The nanobody covered a patch of a type II toxin-antitoxin system RelE/ParE family toxin from Mannheimia haemolytica, formed mainly by the end of a helix and the loop that follows it. All structures and effects on binding were computed, and none was measured.

Target sequence: MSQFGVQQTESYFADLKHILNLLADFPTMGTSAEHIRGGLRMHTHQSHTIYYRIKADHIFIVRILHNQMNHKRYI

Starting nanobody sequence: QVQLQESGGGLVQAGDSLRLSCAASGRTFSINAMGWFRQAPGKEREFVAASYRGNYDPDSVKGRFTISRNNAKNTVYLQMNSLKPEDTAVYYCVAGVRNSYGYYLSGRRYRYWGQGTQVTVSS

Computed backbone of the complex, before any changes:
Amino acid sequence: MSQFGVQQTESYFADLKHILNLLADFPTMGTSAEHIRGGLRMHTHQSHTIYYRIKADHIFIVRILHNQMNHKRYI
Amino acid sequence: QVQLQESGGGLVQAGDSLRLSCAASGRTFSINAMGWFRQAPGKEREFVAASYRGNYDPDSVKGRFTISRNNAKNTVYLQMNSLKPEDTAVYYCVAGVRNSYGYYLSGRRYRYWGQGTQVTVSS
Repeated sequence: MSQFGVQQTESYFADLKHILNLLADFPTMGTSAEHIRGGLRMHTHQSHTIYYRIKADHIFIVRILHNQMNHKRYI
Repeated sequence: QVQLQESGGGLVQAGDSLRLSCAASGRTFSINAMGWFRQAPGKEREFVAASYRGNYDPDSVKGRFTISRNNAKNTVYLQMNSLKPEDTAVYYCVAGVRNSYGYYLSGRRYRYWGQGTQVTVSS
């Protein structure tokens, strides 16, 4: 429990922010999520999965869901 | 505006190691991320590894490939260990460049690619 303090939580979200920037720079870094919805892509970072779509000049973040959730229910 | 030159590819045997290098030149101060993709014959280009401003993401082949950067030389490295025949591909260096004016995900993004270096792993 003490391992999940504020500093560790802030480092985790800072890492997530870096991953979002990487996905924006390299949109094909993630994998297909066609099994959930057509044209959807996903990338899992630690305990979360980022669902997004590739657009002409950006990515569109659809959802960021904790891996323990029922992802099909919330997409 | 950014030029990338890969080196270190070649023909090796299964189980061998190789280190790829990619040196960036030009307007390197605007590089936000550097990484590697690979493309085997008849397949789509696939992501191997990337580093955002010195951080790395070992999202590549688990435990066998490691990315690192030397920011002073504007060079990124891909250390490939325990190579297998399925690692045979052209390996491309890529740089993500972003207008530094945008604080977050906004701003125009550009990708610059190297010409690629062939890695061939025989059994």

Residues are numbered sequentially along each chain, without an antibody numbering scheme. Every change was made in the nanobody, and each variant was compared with the parent sequence, meaning the best design up to that point.

## Variant 1

Y103K/R109Y, both in CDR3, was predicted to be harmful. Y103 had no stable contact, whereas R109 had hydrogen-bonded to target N21, lain against target A24 and formed a salt bridge with target D25. The variant could not be placed reliably on the toxin, possibly because tyrosine lacks the charge for that bridge.

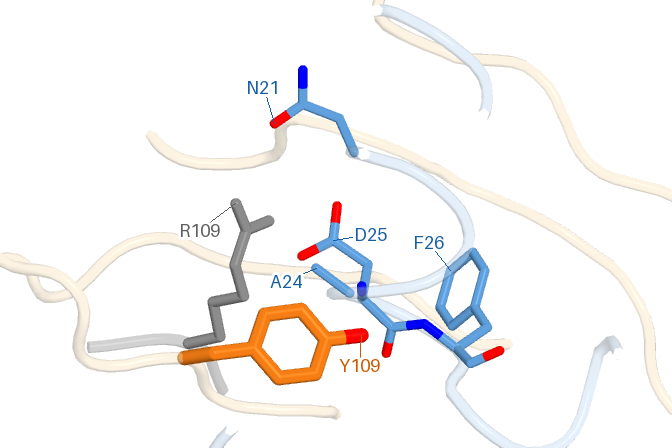
R109Y overlaid on the earlier pose near target N21, A24, D25 and F26, with the old side chain gray, the new one orange and target residues blue. Dashes in these pictures mark polar contacts in a single prediction; a bond that most other predictions lack is treated as absent in the text.

## Variant 2

The predicted effect of A33Y/L105D/R109Y was negative. Besides removing R109 again, it put a bulky ring in CDR1 where A33 had rested against target F26, and an acid at the non-contacting CDR3 position 105. No dependable pose emerged, so crowding and loss of charge could not be told apart.

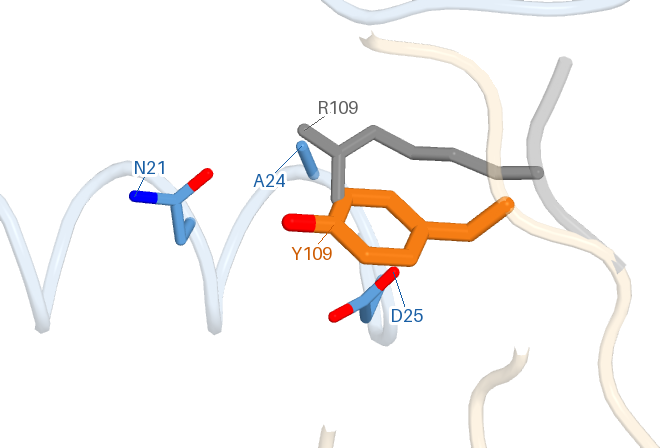
R109Y overlaid on the earlier pose near target N21, A24 and D25.

## Variant 3

A50L/R109P was predicted to be deleterious, and its binding mode was uncertain. Leucine enlarged a CDR2 residue that had touched target F26, while proline removed the arginine's polar contacts and restricted the backbone. The three variants so far shared the loss of R109, suggesting that it mattered in the starting pose, although none changed it alone.

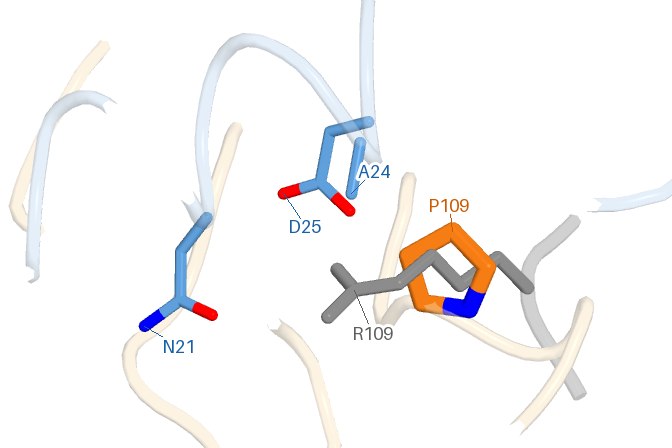
R109P near target N21, A24 and D25.

## Variant 4

N32R/N55D/L105S was predicted to be neutral, and the parent sequence was retained. In CDR1, arginine only grazed target D25, as asparagine had. CDR2 position 55 lost a marginal contact with target H18, and position 105 had no lasting contact either way.

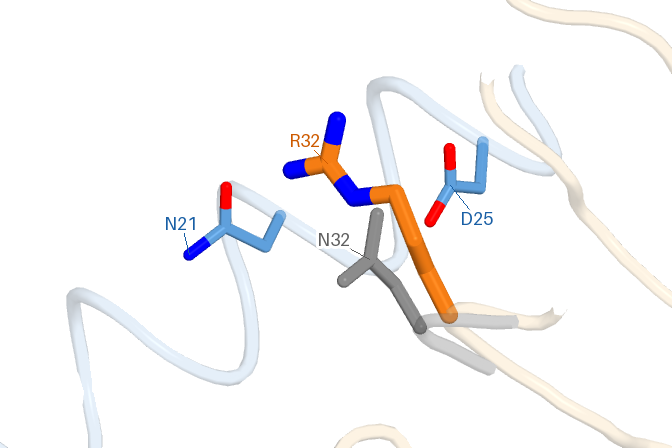
N32R near target N21 and D25.

## Variant 5

Y52R/R111N was predicted to be beneficial and became the parent sequence. In CDR2, R52 kept the tyrosine's packing on target H18, N21 and L22 and added a salt bridge to target D25. Arginine plausibly suited this spot because its long stem can lie along the helix while its charged tip reaches the acid. In CDR3, N111 preserved the hydrogen bond to the target D25 backbone and the contact with target F26. The pose shifted, bringing framework F37 against target M29 and breaking the bond from R109 to target N21.

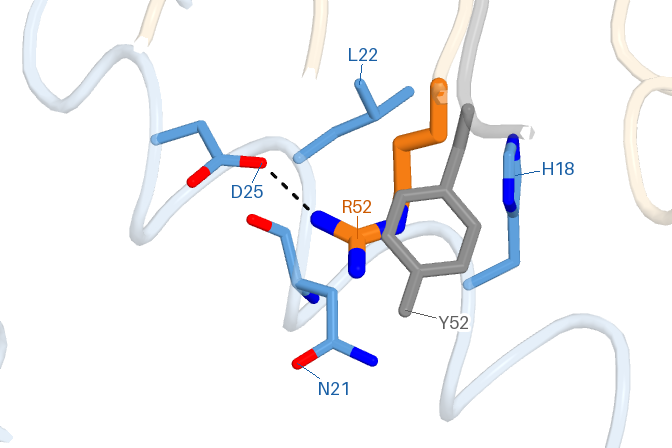
Y52R near target H18, N21, L22 and D25.

## Variant 6

For G54F/A95T/G96H the predicted effect was positive, and all three changes were carried forward. Two glycines gave way to rings that found target surface: F54 in CDR2 met target H18, and H96 in CDR3 lay against target D25 and F26. Position 95 stayed at the fringe of target F26.

As the pose moved, S106 reached target A24 and formed a backbone hydrogen bond with target D57, while R109 exchanged its packing on target D25 for a salt bridge to target D57. The wider footprint may explain the gain.

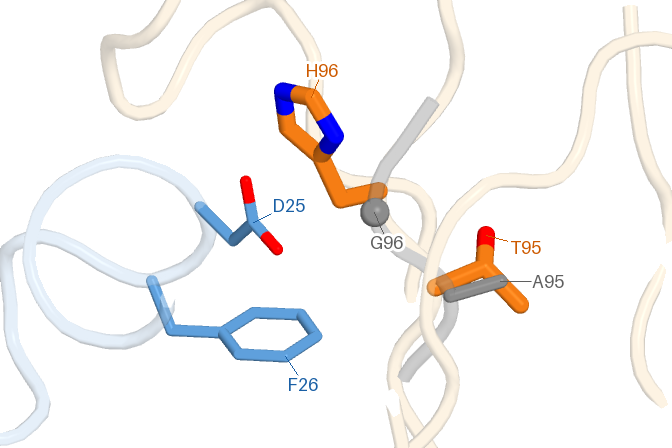
G96H and A95T near target D25 and F26.

## Variant 7

N32K/N99E/Y110E was predicted to be harmful. Hydrogen bonds from N32 to target D25 and from CDR3 Y110 to target D57 disappeared, while CDR3 position 99 remained out of contact. S106 and R109 also lost their new contacts, although H96 gained a bond to the target D25 backbone. Glutamate at 110 may have been repelled by target D57.

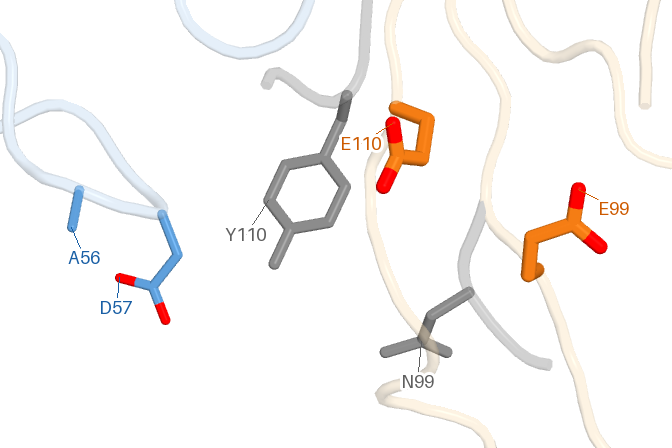
Y110E and N99E, with target A56 and D57.

## Variant 8

G35D/Y104R/Y110F was predicted to be strongly deleterious, and no reliable complex was obtained. In the parent sequence, CDR3 Y104 touched and hydrogen-bonded to target D25, Y110 bonded to target D57, and CDR1 G35 lay just within reach of target F26. Removing both tyrosine hydroxyls could have been costly, as could placing a charge beside the hydrophobic target ring.

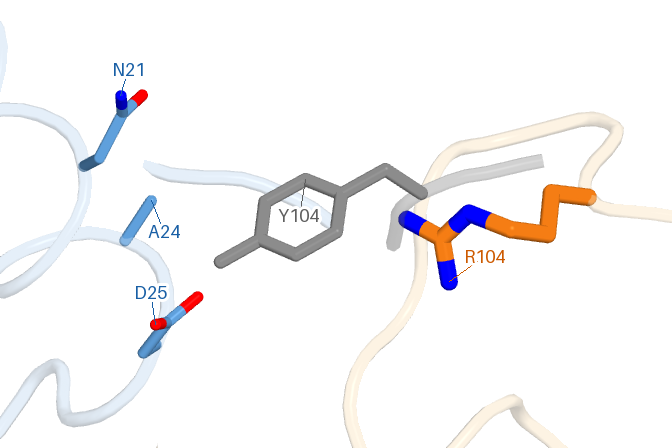
Y104R overlaid on the earlier pose near target N21, A24 and D25.

## Variant 9

A33G/R108Y/Y110N had a negative predicted effect. Without its methyl group, position 33 hardly reached target F26. Tyrosine at CDR3 position 108 only brushed target P27, where arginine had rested on target T28, and the shorter N110 did not keep the bond to target D57. Any of these losses could have contributed.

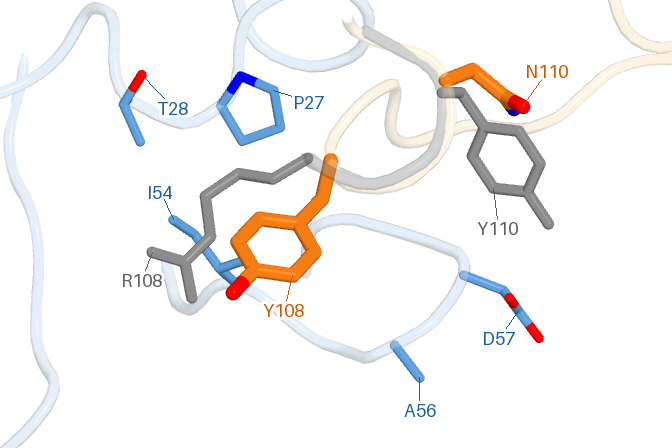
R108Y and Y110N near target P27, T28, I54, A56 and D57.

## Variant 10

F29S/S30G/R98K was predicted to be helpful and was adopted as the parent sequence. Neither the two CDR1 positions nor CDR3 position 98 held a contact with the toxin before or after. R52 gained a hydrogen bond to the target N21 backbone, perhaps through altered loop conformation, but the contacts gave no direct explanation.

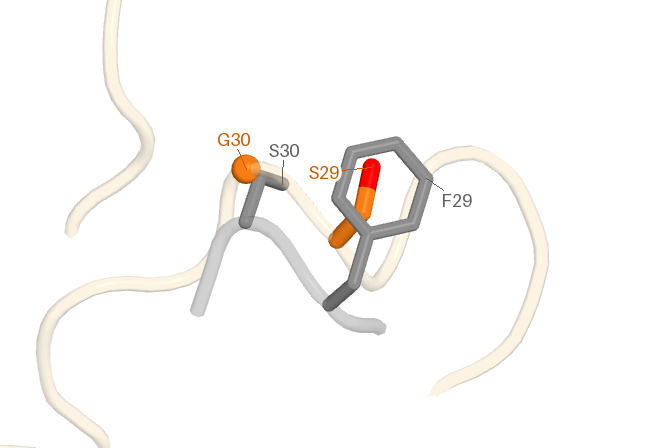
F29S and S30G, with no target residue close enough to be drawn.

## Variant 11

The predicted effect of N32K/L105S/Y110E was strongly negative. N32 had bonded to target D25, and both L105 and Y110 now lay against target D57 in the parent sequence, Y110 with a hydrogen bond. The replacements kept none of these contacts. The pose shifted, with CDR2 F54 and Y56 meeting target H18 and I19, while R52 lost its bond to target N21 and Y104 its bonds to the side chain and backbone of target D25.

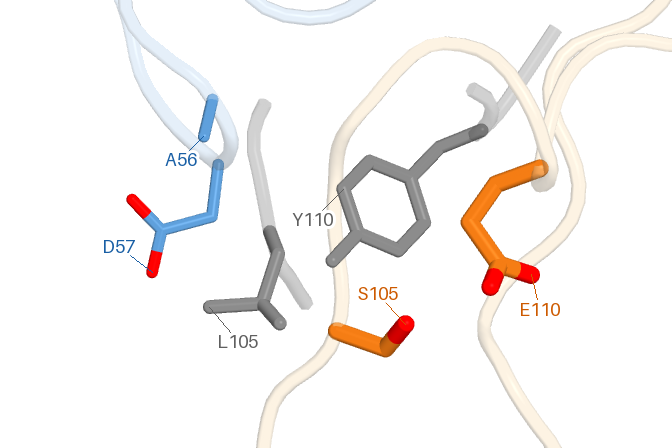
Y110E and L105S near target A56 and D57.

## Variant 12

N32K/D57S/L105S was predicted to be very harmful. The nanobody's own D57, in CDR2, had no stable contact, nor did its replacement. K32 scarcely touched target D25, and S105 lost the leucine's contact with target D57. The same R52 and Y104 bonds broke, and new contacts from A50 to target L22 and from F54 to target H18 apparently did not compensate.

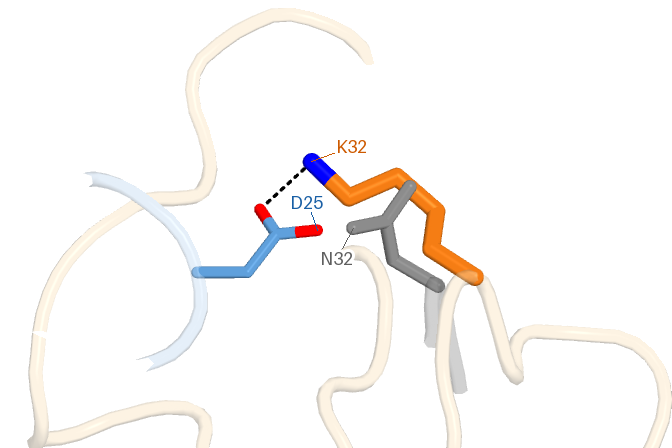
N32K near target D25.

## Variant 13

For N99E/Y110E, a large deleterious effect was predicted. Position 99 stayed off the interface, while E110 lost the tyrosine's packing and hydrogen bond at target D57. The nanobody moved, setting A50 and Y56 against the target helix and again giving up the R52 and Y104 bonds. Two added acids probably fitted poorly at a site with two aspartates.

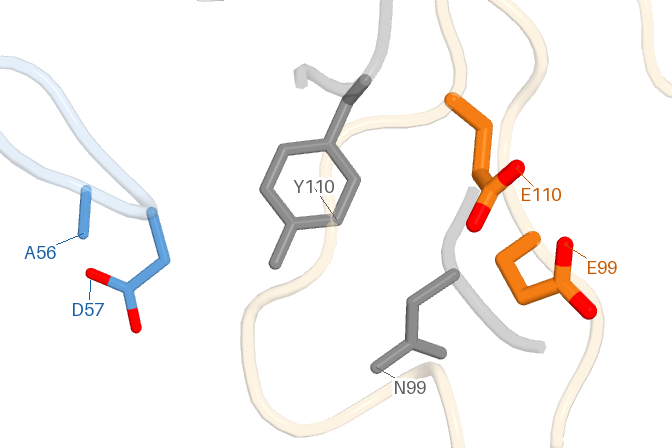
Y110E and N99E, with target A56 and D57.

## Variant 14

N32K/P58A/L105S was predicted to be strongly deleterious. CDR2 position 58 made no lasting contact as either residue, but positions 32 and 105 let go of target D25 and D57, respectively. Once more, F54 and Y56 settled on the target helix while the R52 and Y104 bonds were lost.

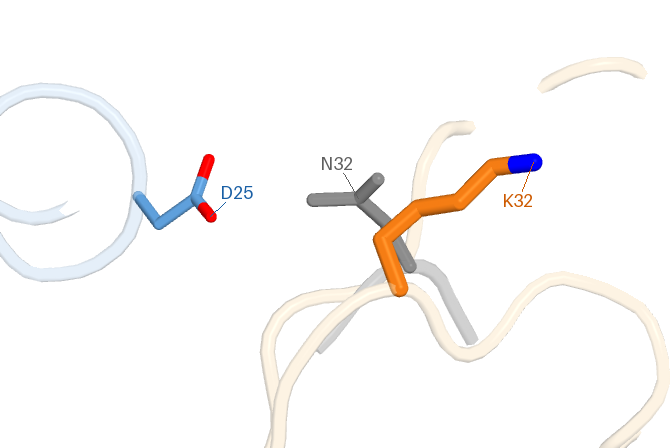
N32K near target D25.

## Variant 15

N99E/L105S had a strongly negative predicted effect. Of the two residues, only L105 had touched the toxin, at target D57, and serine did not. In the shifted pose, Y104 released target D25 and S106 lost its bond to the target A24 backbone, while H96 and R109 gained polar contacts with target D25. L105S had been tolerated in variant 4, suggesting that leucine became useful only once it lay at the interface.

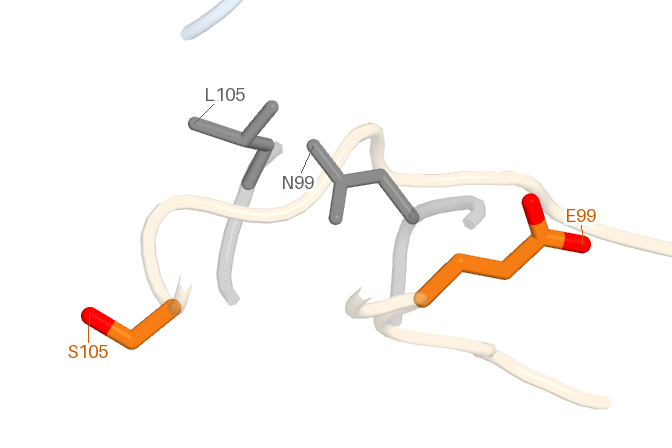
L105S and N99E, with the old nanobody overlaid on the new pose and no target residue close enough to be drawn.

## Variant 16

P58A/N99E/Y104G was predicted to be highly harmful. Positions 58 and 99 remained out of contact, whereas glycine removed the packing of Y104 on target A24 and both its hydrogen bonds to target D25. The pose changed, and R52, L105 and S106 lost contacts as CDR2 gained others along the target helix. Y104 may therefore have anchored this part of CDR3.

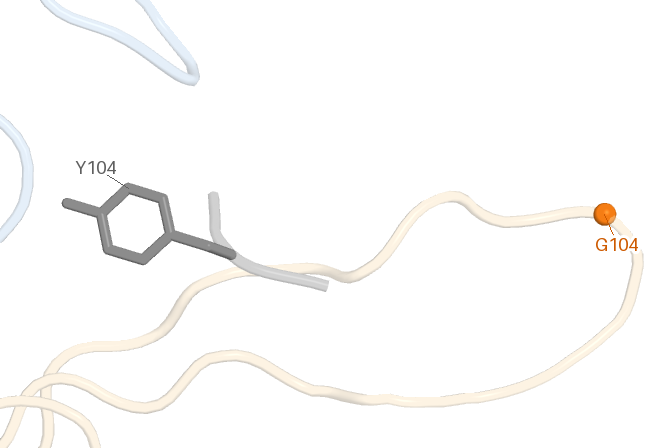
Y104G, with the old nanobody overlaid on the new pose and no target residue close enough to be drawn.

## Variant 17

N32R/D57V/T95V was predicted to be deleterious. R32 replaced the hydrogen bond to target D25 with a salt bridge, nanobody position 57 stayed clear of the toxin, and position 95 remained marginal to target F26. A50 and F54 gained helix contacts, but the R52 bond to target N21 and the Y104 bonds were lost. The longer side chain may have competed with Y104 for target D25.

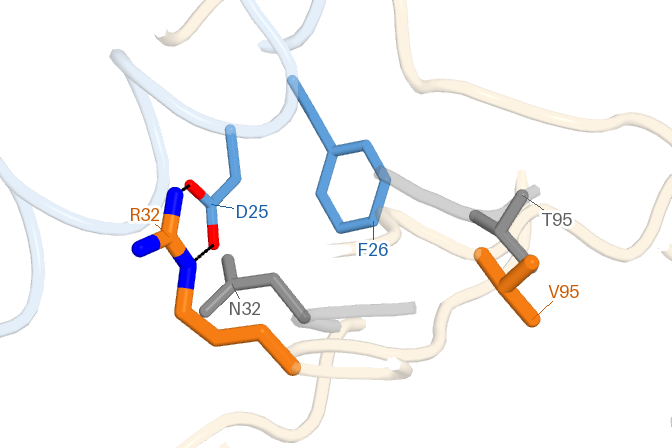
N32R and T95V near target D25 and F26.

## Variant 18

The predicted effect of N32K/L105S was large and negative. K32 formed a salt bridge with target D25 in place of the hydrogen bond, while S105 made no contact with target D57. F54 and Y56 again gained helix contacts as the R52 and Y104 bonds broke. A new ion pair thus seemed a poor substitute for the existing network.

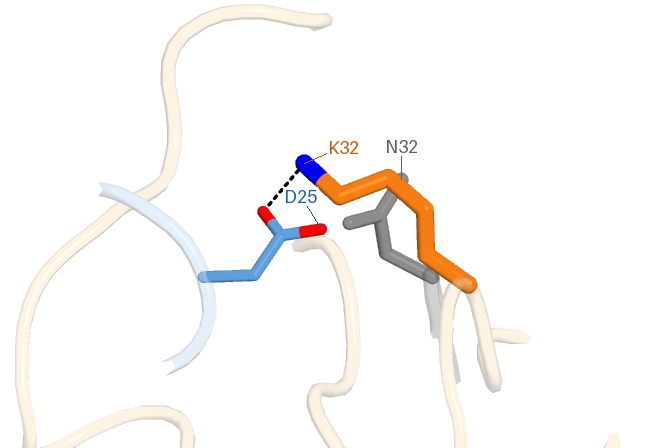
N32K near target D25.

## Variant 19

H96F/R108I/Y110Q was predicted to be very harmful and yielded no trustworthy pose. H96 had lain against target D25 and F26, R108 against target T28 and I54, and Y110 against target D57. Isoleucine removed a positive charge that had been close to target R41, but any relief was presumably outweighed by disturbing three contacting residues at once.

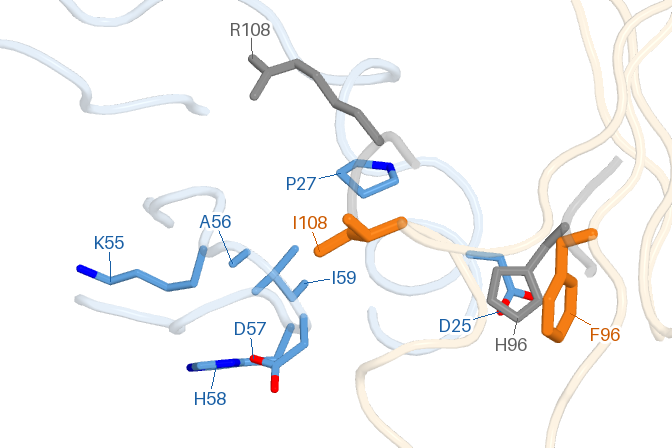
R108I and H96F near target D25, P27 and K55 through I59.

## Resulting design and target preferences

The best design was variant 10, carrying F29S/S30G/Y52R/G54F/A95T/G96H/R98K/R111N. It was predicted to bind far better than the starting nanobody, with moderate confidence in the modelled interface.

Final nanobody sequence: QVQLQESGGGLVQAGDSLRLSCAASGRTSGINAMGWFRQAPGKEREFVAASRRFNYDPDSVKGRFTISRNNAKNTVYLQMNSLKPEDTAVYYCVTHVKNSYGYYLSGRRYNYWGQGTQVTVSS

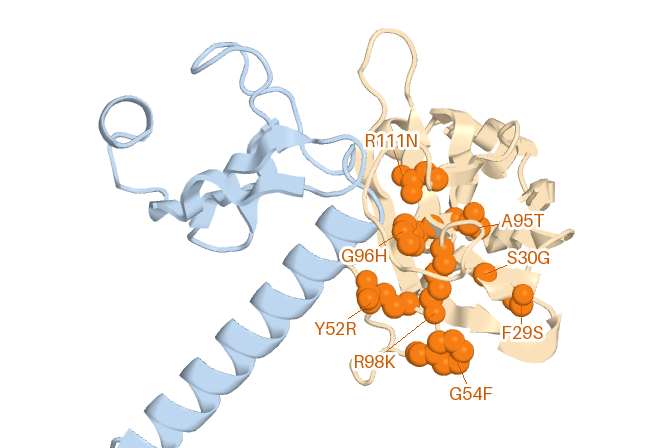
The final complex, with the target pale blue, the nanobody pale orange and side chains that differ from the start shown as orange spheres.

Because changes were always made in groups, preferences at single positions remained inferences. The predictions favored enclosing target F26 with small nonpolar residues at nanobody positions 33, 50 and 94, together with F37, H96 and N111, while framework F37 and F47 covered target M29. Target D25 was the polar center, best served by a salt bridge from R52 and hydrogen bonds from uncharged N32, Y104 and N111. Along the loop bearing target D57 and H58, the favored arrangement combined a leucine at 105, backbone hydrogen bonds from S106 and a tyrosine at 110, with R108 resting on target T28 and I54.

The predictions argued against bulky or charged residues at positions 33, 35 and 50 beside target F26, added acids in CDR3, and replacement of Y104 or Y110. Once N32 and L105 had joined the interface, variants with a long basic residue at 32 or serine at 105 also fared worse. Extra CDR2 contact with the target helix was not favored when it came at the cost of the hydrogen bonds around target D25.